# Nanobody substitutions against an integrase SAM-like N-terminal domain

The target was an integrase SAM-like N-terminal domain-containing protein from Gammaproteobacteria.

Target sequence: MITEKINKKPIIAEMREVMRRMNYAYKTENTYCDWVKRFIKFSGMKDRSELFEDSESKVETFLTDLTVRQNVAASTQNQAFNALVFLYKPKSKNRTTQPKKYQSKS

Starting nanobody, numbered sequentially: EVQLVESGGGLVQAGGSLRLFCAASGFTVSDYWMAWLRQAPGKRREWVALITTKGNTFYADSVKDRFTISRDNAKNTVSLQMNSLKPEDTAIYFCARIRNMQPDLWGQGTQVTVSS

Predicted structure:
Amino acid sequence: MITEKINKKPIIAEMREVMRRMNYAYKTENTYCDWVKRFIKFSGMKDRSELFEDSESKVETFLTDLTVRQNVAASTQNQAFNALVFLYKPKSKNRTTQPKKYQSKS
Amino acid sequence: EVQLVESGGGLVQAGGSLRLFCAASGFTVSDYWMAWLRQAPGKRREWVALITTKGNTFYADSVKDRFTISRDNAKNTVSLQMNSLKPEDTAIYFCARIRNMQPDLWGQGTQVTVSS
């Protein structure tokens, strides 16, 4: 649907902008962005389009690695999951259709 | 034709319990990630609980330890056990099929109202 043609803005910077607009706490913002960075690195993704290739498999493999290989607590894994849910939420309201002012036409 | 039908909603007092059911037709629930979403009046739809094809479960922080998602492959259903309900749990609850980490199918929803 929306094309990510030549978007120079990093995914992380975009995420921070959205989270600030939605009034997330700074600690939550940093935590979510750190999880997303780790997920991108773990999955070896180099291109934004790769987020939508085998998404479920990439996410579950990453989360499983956290518990099986890194021995993180279930609460930590759930925190990672929440960050990834935020990452994949549609961003259309975010900036593709911005109602900047009232429309008073008839 | 593929569809999801939610049921089991109703009025319950705070501290009470309720179990929601989701019946799927036209596809096999165990082939997809399945989720429960909810939407309160005037609020954005939010995820509540999710079960993967491998049976792993995940929960939103607001419902963790109170809600349990489960799947019955023989009946092709997904359910949500909701305990220790609070007034802020009042919402329309939707069962959803997940594809590409996003809902691509959901039903009409079932109303849950928690009174104080």
């Amino acid at each position: 649907m929306i094309t990510e043609k030549i978007n120079k803005k990093p995914i992380i910077a975009e995420m921070r902008e959205v989270m600030r607009r939605m009034n997330y706490a700074y600690k939550t913002e940093n935590t979510y962005c750190d999880w997303v960075k780790r997920f991108i690195k773990f999955s070896g993704m180099k291109d934004r389009s790769e987020l939508f290739e085998d998404s479920e498999s990439k996410v579950e493999t990453f989360l499983t690695d956290l518990t099986v290989r890194q021995n993180v607590a279930a609460s930590t894994q759930n925190q990672a999951f929440n960050a990834l849910v935020f990452l994949y939420k549609p961003k259309s309201k975010n900036r593709t259709t911005q109602p900047k002012k009232y429309q008073s036409k008839s | 034709e593929v569809q999801l039908v939610e049921s089991g909603g109703g009025l319950v007092q705070a501290g009470g319990s309720l179990r929601l059911f989701c019946a799927a037709s036209g596809f096999t629930v165990s082939d997809y990630w399945m989720a429960w979403l909810r939407q309160a009046p005037g609020k954005r739809r939010e995820w509540v609980a999710l079960i993967t094809t491998k049976g792993n479960t995940f929960y939103a922080d607001s419902v963790k330890d109170r809600f349990t998602i489960s799947r019955d492959n023989a009946k092709n259903t997904v359910s949500l056990q909701m305990n220790s309900l609070k007034p802020e749990d009042t919402a329309i609850y939707f069962c959803a099929r997940i594809r590409n980490m996003q809902p691509d199918l959901w039903g009409q929803g079932t109303q849950v109202t928690v009174s104080s």

All structures and binding effects here were computed, not measured.

## Round 1: Trp33 to Asp, Arg99 to Asn

With Trp33 to Asp and Arg99 to Asn in place, predicted binding was far worse than for the starting template, and no reliable pose emerged. Trp33 in CDR1 had rested on target Glu56, Val59 and Glu60, while Arg99 in CDR3 only grazed Glu56. Adding an acid and removing a positive charge beside glutamates probably invited repulsion.

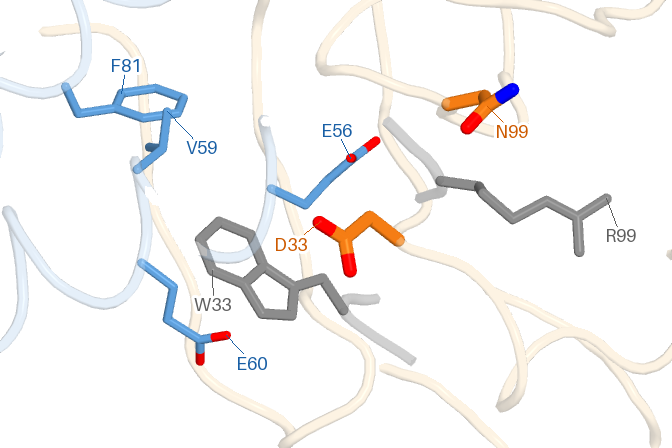
Trp33 to Asp and Arg99 to Asn near target Glu56, Val59 and Glu60, with old side chains gray, new ones orange and target residues blue. Each close-up shows one of several predicted models, with close polar atoms joined by dashes; the text counts only contacts that most of the models share.

## Round 2: Trp33 to Arg, Met101 to Leu

Following Trp33 to Arg and Met101 to Leu, modelled binding was worse than the template's, and the pose changed. Arg33 formed a salt bridge with target Glu60 and a hydrogen bond to Thr64. Met101 in CDR3 had contacted target Ser55, Glu56, Val59 and Tyr88, but Leu101 lay against Leu63 and Thr64. Charge pairing apparently could not replace the original fit.

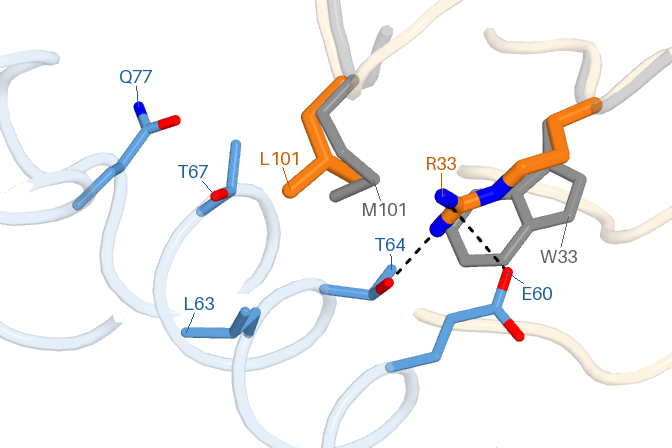
Trp33 to Arg and Met101 to Leu near target Glu60, Leu63 and Thr64, with the old binder overlaid on the new pose.

## Round 3: Asn56 to His, Met101 to His

As a result of Asn56 to His and Met101 to His, much predicted affinity was lost, and the docking became uncertain. Asn56 in CDR2 had hydrogen-bonded to target Glu60. At binder position 101, a rigid, polar ring may have been a poor replacement for flexible, greasy methionine.

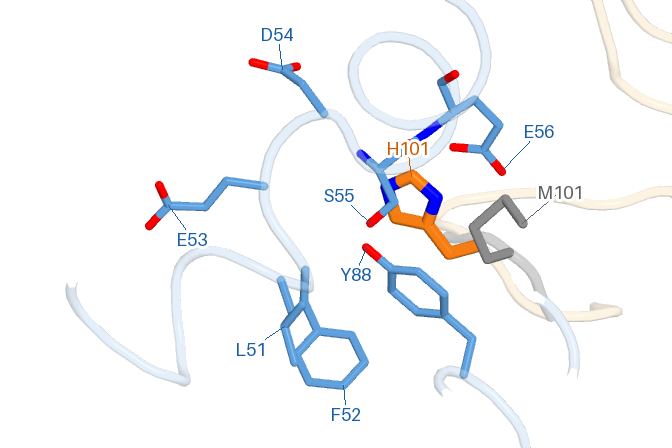
Met101 to His, overlaid on the earlier pose, near target Ser55, Glu56 and Tyr88.

## Round 4: Trp33 to Ile, Lys54 to Asn

The binder bearing Trp33 to Ile and Lys54 to Asn was predicted to stick far worse than the template, with no dependable pose. Isoleucine lacked tryptophan's flat face, and asparagine removed a CDR2 positive charge that had lain against target Glu60. Either loss could have mattered.

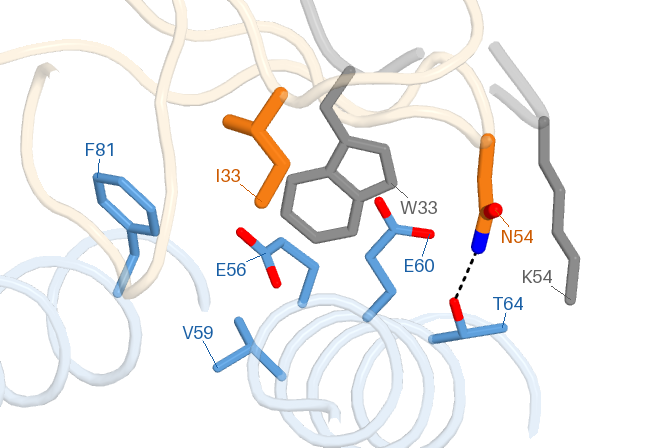
Trp33 to Ile and Lys54 to Asn near target Glu56, Val59 and Glu60.

## Round 5: Trp33 to His, Met101 to Gln

In the presence of Trp33 to His and Met101 to Gln, computed binding appeared greatly diminished. The model could not place the binder with confidence. Both original side chains had covered target Val59, and their more polar replacements presumably suited that patch less.

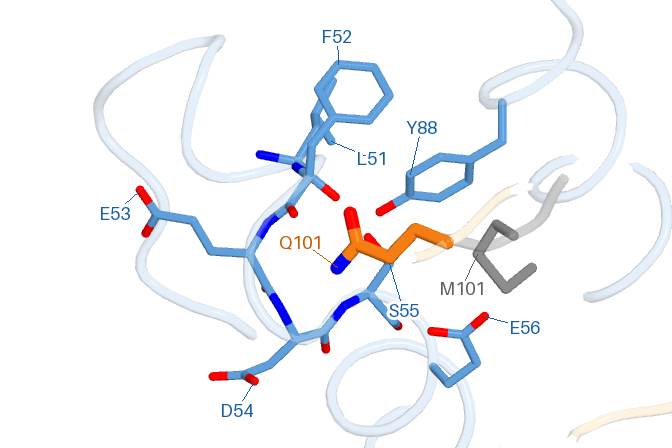
Met101 to Gln, overlaid on the earlier pose, near target Ser55, Glu56 and Tyr88.

## Round 6: Trp33 to Asp, Leu50 to Ile

Next came Trp33 to Asp with Leu50 to Ile, and the predicted call was much weaker binding, without a trustworthy pose. Leu50 in CDR2 had leaned on target Phe81. Since aspartate had now accompanied a collapse with different partners, it was the likelier cause.

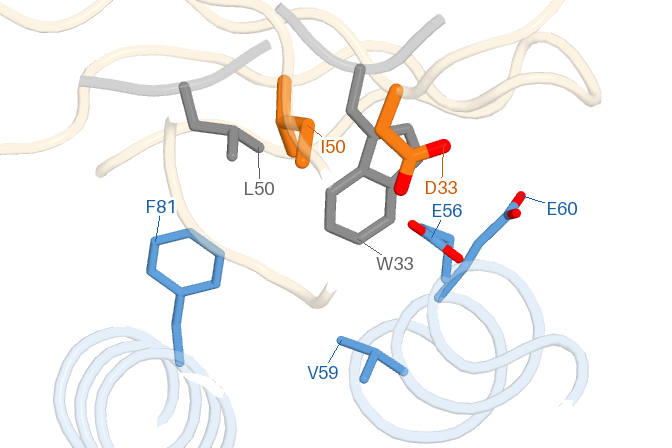
Trp33 to Asp and Leu50 to Ile near target Glu56, Glu60 and Phe81.

## Round 7: Trp33 to Phe, Asp104 to Tyr

With Trp33 to Phe and Asp104 to Tyr in place, the modelled binder engaged the target better, and it became the template. Phe33 kept target Glu56 and Glu60 but gave up Val59. In CDR3, Tyr104 reached target Tyr102, where aspartate had made no steady contact.

Binder Thr53 and the Lys54 backbone gained hydrogen bonds to target Glu60, and binder Asn100 gained one to target Ser55, although binder Met101 stopped packing on target Glu56. The smaller ring may have let the loops settle, but the credit belonged to the pair.

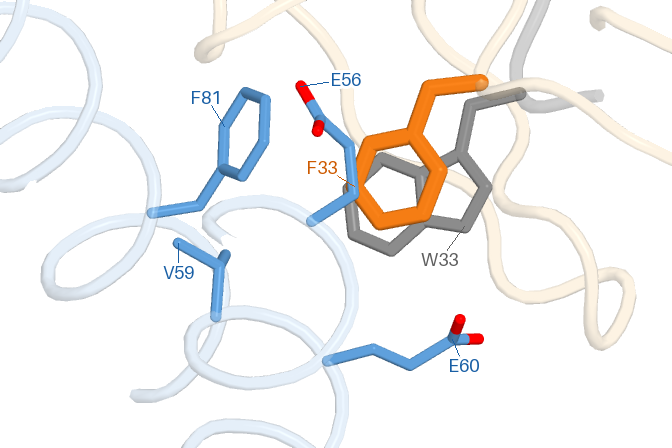
Trp33 to Phe near target Glu56, Val59 and Glu60.

## Round 8: Thr52 to Asn, Thr53 to Lys

Following Thr52 to Asn and Thr53 to Lys, predicted binding was about the same, and the template stayed. Both CDR2 hydrogen bonds to target Glu60 disappeared, though Asn52 still packed there and Lys53 brushed it. New contacts may have compensated: the binder's Tyr59 backbone bonded to target Asn82, and its Trp106 met target Gln98.

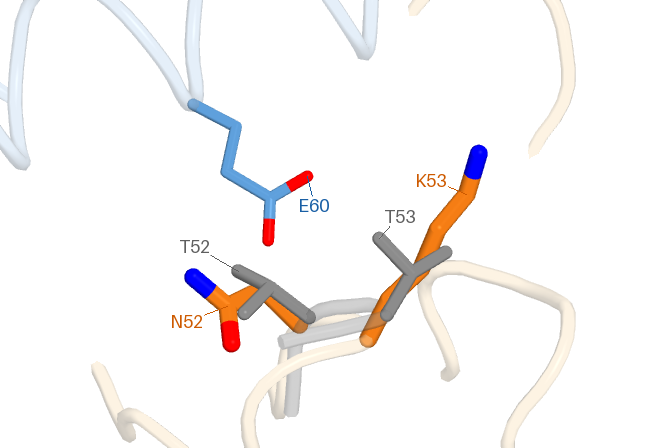
Thr52 to Asn and Thr53 to Lys near target Glu60.

## Round 9: Tyr59 to His, Asn100 to Val

As a result of Tyr59 to His and Asn100 to Val, predicted affinity fell below the template's. In CDR2, His59 lost the backbone hydrogen bond to target Asn78. In CDR3, Val100 kept the backbone bond to target Glu56 and touched Tyr88, but dropped the Phe52 packing and, having no polar group, the Ser55 bond.

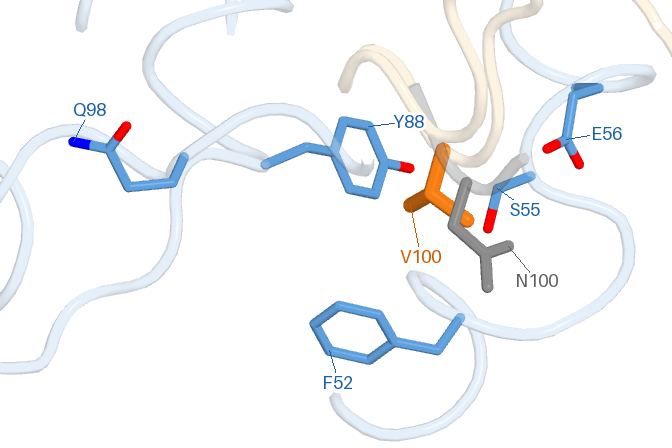
Asn100 to Val near target Phe52, Ser55, Glu56 and Tyr88.

## Round 10: Phe33 to His, Tyr104 to Phe

The binder bearing Phe33 to His and Tyr104 to Phe stuck far worse than the template in the prediction, and its placement was unreliable. Phe104 kept the ring that had met target Tyr102, so I suspected His33 more, as a smaller, more polar cover for target Glu56 and Glu60.

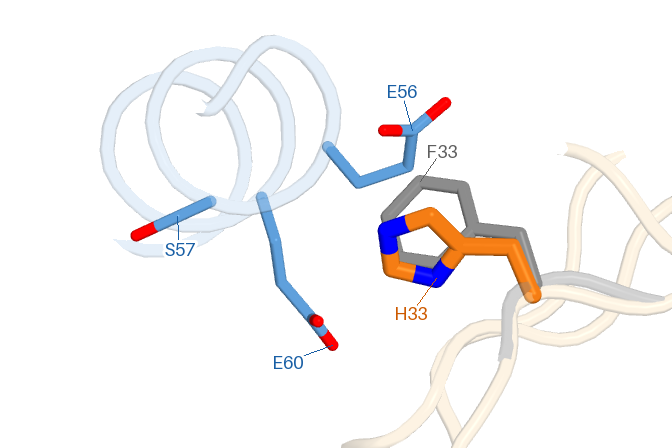
Phe33 to His, overlaid on the earlier pose, near target Glu56 and Glu60.

## Round 11: Phe33 to Gln, Asn100 to Phe

In the presence of Phe33 to Gln and Asn100 to Phe, modelled binding appeared sharply reduced, leaving no credible pose. The pair removed both the ring over the target's glutamates and the amide that had bonded to its Ser55, and their effects could not be separated.

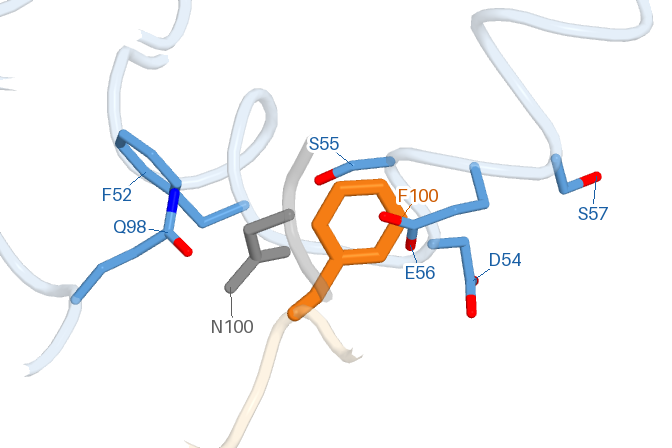
Asn100 to Phe, overlaid on the earlier pose, near target Phe52, Ser55 and Glu56.

## Round 12: Phe33 to Leu, Asn100 to Ser

Phe33 to Leu with Asn100 to Ser drew a predicted call of weaker binding than the template. Leu33 hardly reached target Glu56 and Glu60, and binder Thr52 lost its hydrogen bond to that Glu60. Ser100 kept the bonds to target Ser55 and Glu56 but no longer covered Phe52. Both replacements seemed too small to preserve the packing.

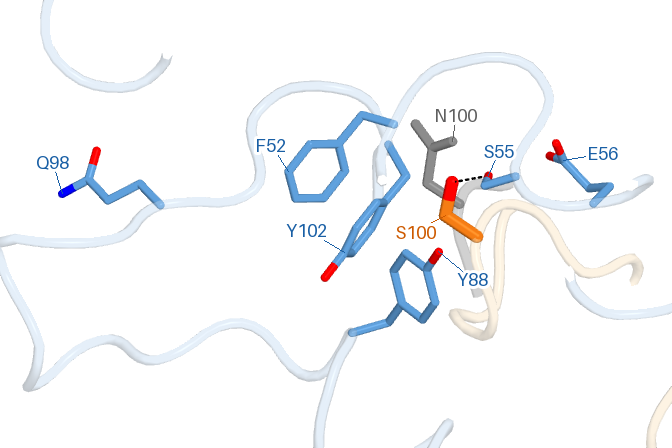
Asn100 to Ser near target Phe52, Ser55 and Glu56.

## Round 13: Asn56 to Met, Ile98 to Met

With Asn56 to Met and Ile98 to Met in place, predicted binding improved, and this became the template. Met56 traded a hydrogen bond to target Glu60 for packing on Leu63 and Thr64, a plausible use for a long nonpolar chain. CDR3 position 98 only skimmed target Glu56 before and after, so Met56 was the more visible, though unproven, contributor.

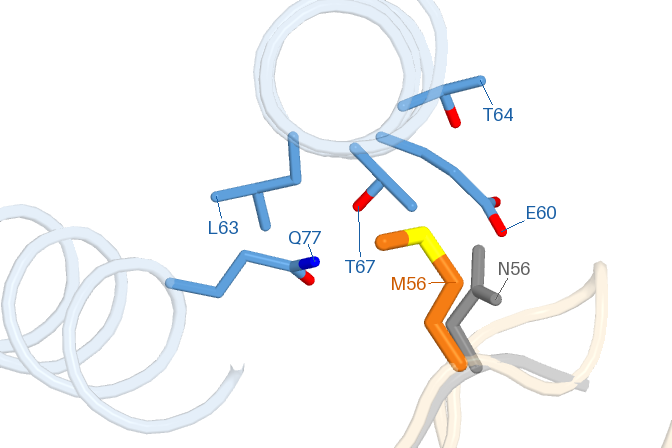
Asn56 to Met near target Glu60, Leu63 and Thr64.

## Round 14: Phe33 to Val, Tyr59 to Lys

Following Phe33 to Val and Tyr59 to Lys, the target was expected to be bound far worse than by the template. Short Val33 retained target Glu56 but lost Glu60, and binder Met101 lost its backbone bond to that Glu56. Lys59 bonded through its backbone to target Asn78 and Asn82, making valine the more obvious suspect.

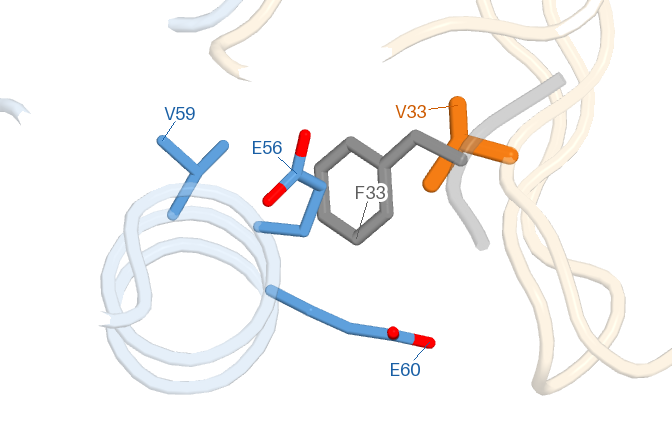
Phe33 to Val near target Glu56, Val59 and Glu60.

## Round 15: Tyr59 to Phe, Gln102 to Met

As a result of Tyr59 to Phe and Gln102 to Met, predicted affinity was gained, and both entered the template. The Phe59 backbone bonded to target Asn82 as well as Asn78. In CDR3, Met102 gave up glutamine's hydrogen bond to the target Tyr88 backbone but stayed on Pro90, whose nonpolar ring may have suited it better. Binder Met56 slipped off target Thr64.

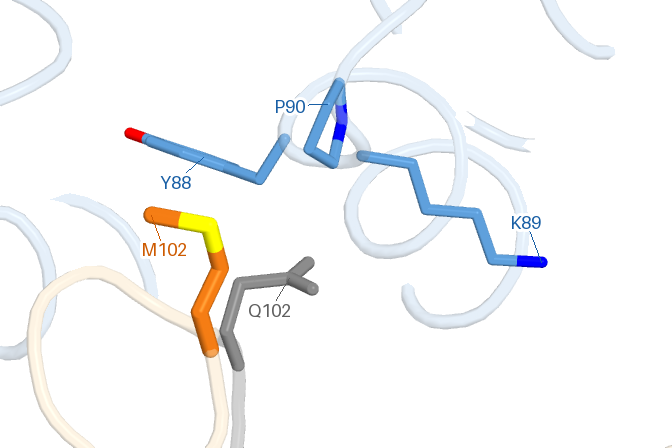
Gln102 to Met near target Tyr88 and Pro90.

## Round 16: Gly55 to Ser, Asn100 to Phe

The binder bearing Gly55 to Ser and Asn100 to Phe was predicted to stick worse than the template. CDR2 position 55 stayed at the fringe of target Glu60. Phe100 preserved the target Phe52 packing and Glu56 backbone bond but could not bond to Ser55, and binder Trp106 left target Lys100. Asparagine had seemingly offered a useful mix of packing and polarity.

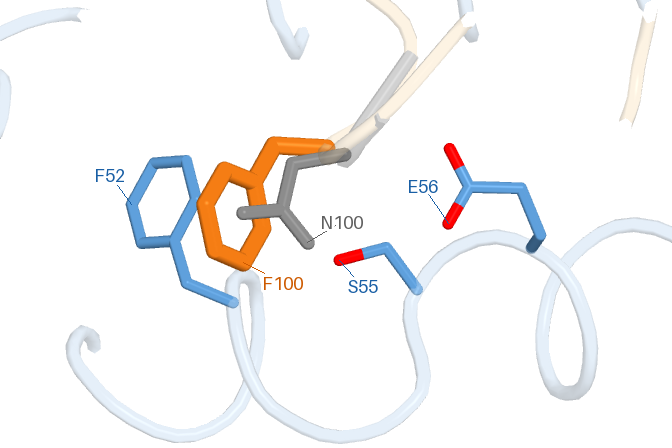
Asn100 to Phe near target Phe52, Ser55 and Glu56.

## Round 17: Phe58 to Asn, Phe59 to Tyr

In the presence of Phe58 to Asn and Phe59 to Tyr, computed binding appeared diminished against the template. Phe58 in CDR2 had spanned target Leu63, Gln77 and Phe81, whereas Asn58 shifted to Phe81, Val85 and a hydrogen bond with Asn82. Tyr59 lost its backbone bonds, and framework Trp47 stopped packing on target Phe81 and Asn82. Removing the ring probably disturbed this whole hydrophobic cluster.

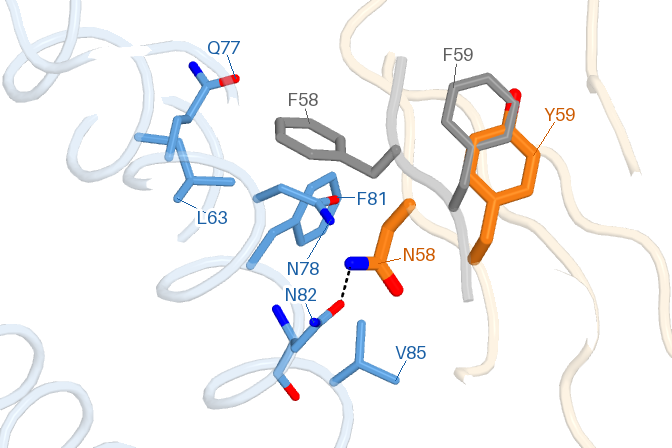
Phe58 to Asn and Phe59 to Tyr near target Leu63, Asn78, Phe81 and Asn82.

## Round 18: Phe33 to Tyr, Met98 to Gln

For Phe33 to Tyr with Met98 to Gln, the predicted call was far weaker binding than the template. Tyr33 added hydrogen bonds to target Glu60 and the Glu56 backbone, while Gln98 remained peripheral. Tyr33 and binder Thr52 no longer packed on target Glu60, but the contacts did not explain so large a drop.

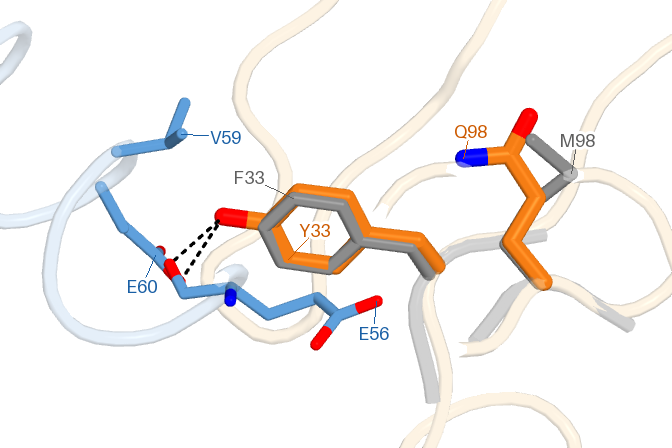
Phe33 to Tyr and Met98 to Gln near target Glu56, Val59 and Glu60.

## Round 19: Thr52 to His, Met101 to Tyr

With Thr52 to His and Met101 to Tyr in place, modelled engagement was far worse than the template's, and no convincing pose remained. Thr52 had bonded to target Glu60, and Met101 had nestled among target Val59, Phe81 and Tyr88. Bulky rings may have crowded either site.

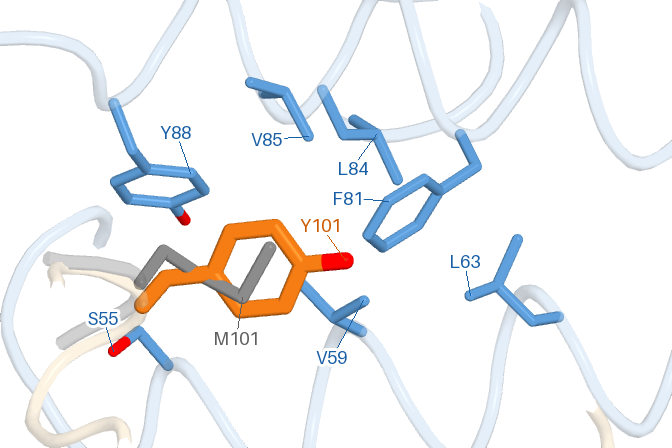
Met101 to Tyr near target Val59, Phe81 and Tyr88.

## The final design and what the predictions favored

The round 15 template was the best overall, with a confidently modelled interface and far better predicted binding than the start. It carried Phe33, Met56, Phe59, Met98, Met102 and Tyr104.

Final sequence: EVQLVESGGGLVQAGGSLRLFCAASGFTVSDYFMAWLRQAPGKRREWVALITTKGMTFFADSVKDRFTISRDNAKNTVSLQMNSLKPEDTAIYFCARMRNMMPYLWGQGTQVTVSS

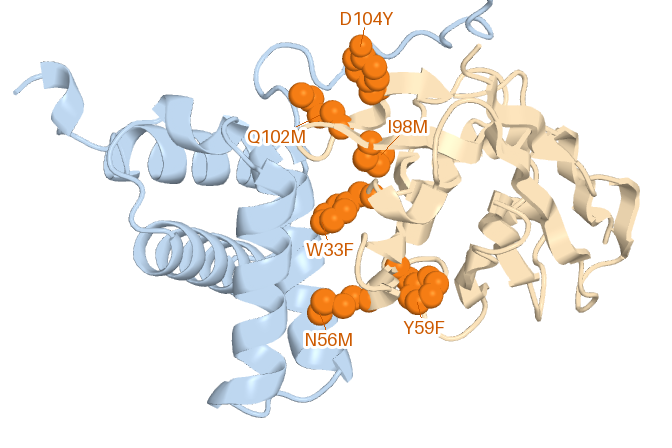
The final complex, with the target pale blue, the binder pale orange and side chains that differ from the start as orange spheres.

The predictions favored nonpolar cover around target Phe81 and Leu63, supplied by binder Trp47, Leu50, Met56 and Phe58. They also favored flexible methionines at binder 101, against target Val59, Phe81 and Tyr88, and at 102, against target Pro90.

Target Glu56 and Glu60 suited a largely nonpolar ring at binder 33, with phenylalanine in the best design. Hydrogen bonds came from the binder's Thr52, Thr53 and Lys54 backbone to target Glu60, though the threonines proved replaceable, and from its Phe59 backbone to target Asn78 and Asn82. Binder Asn100 served both target Phe52 and Ser55, while the backbone at 100 and 101 held target Glu56.

Substitutions always came in pairs, so individual blame remained an inference. Still, the predictions argued against charged, polar or aliphatic side chains at binder 33, tyrosine included, against replacing Asn100 or Met101, and against trading hydrophobic packing such as Phe58's for an extra hydrogen bond.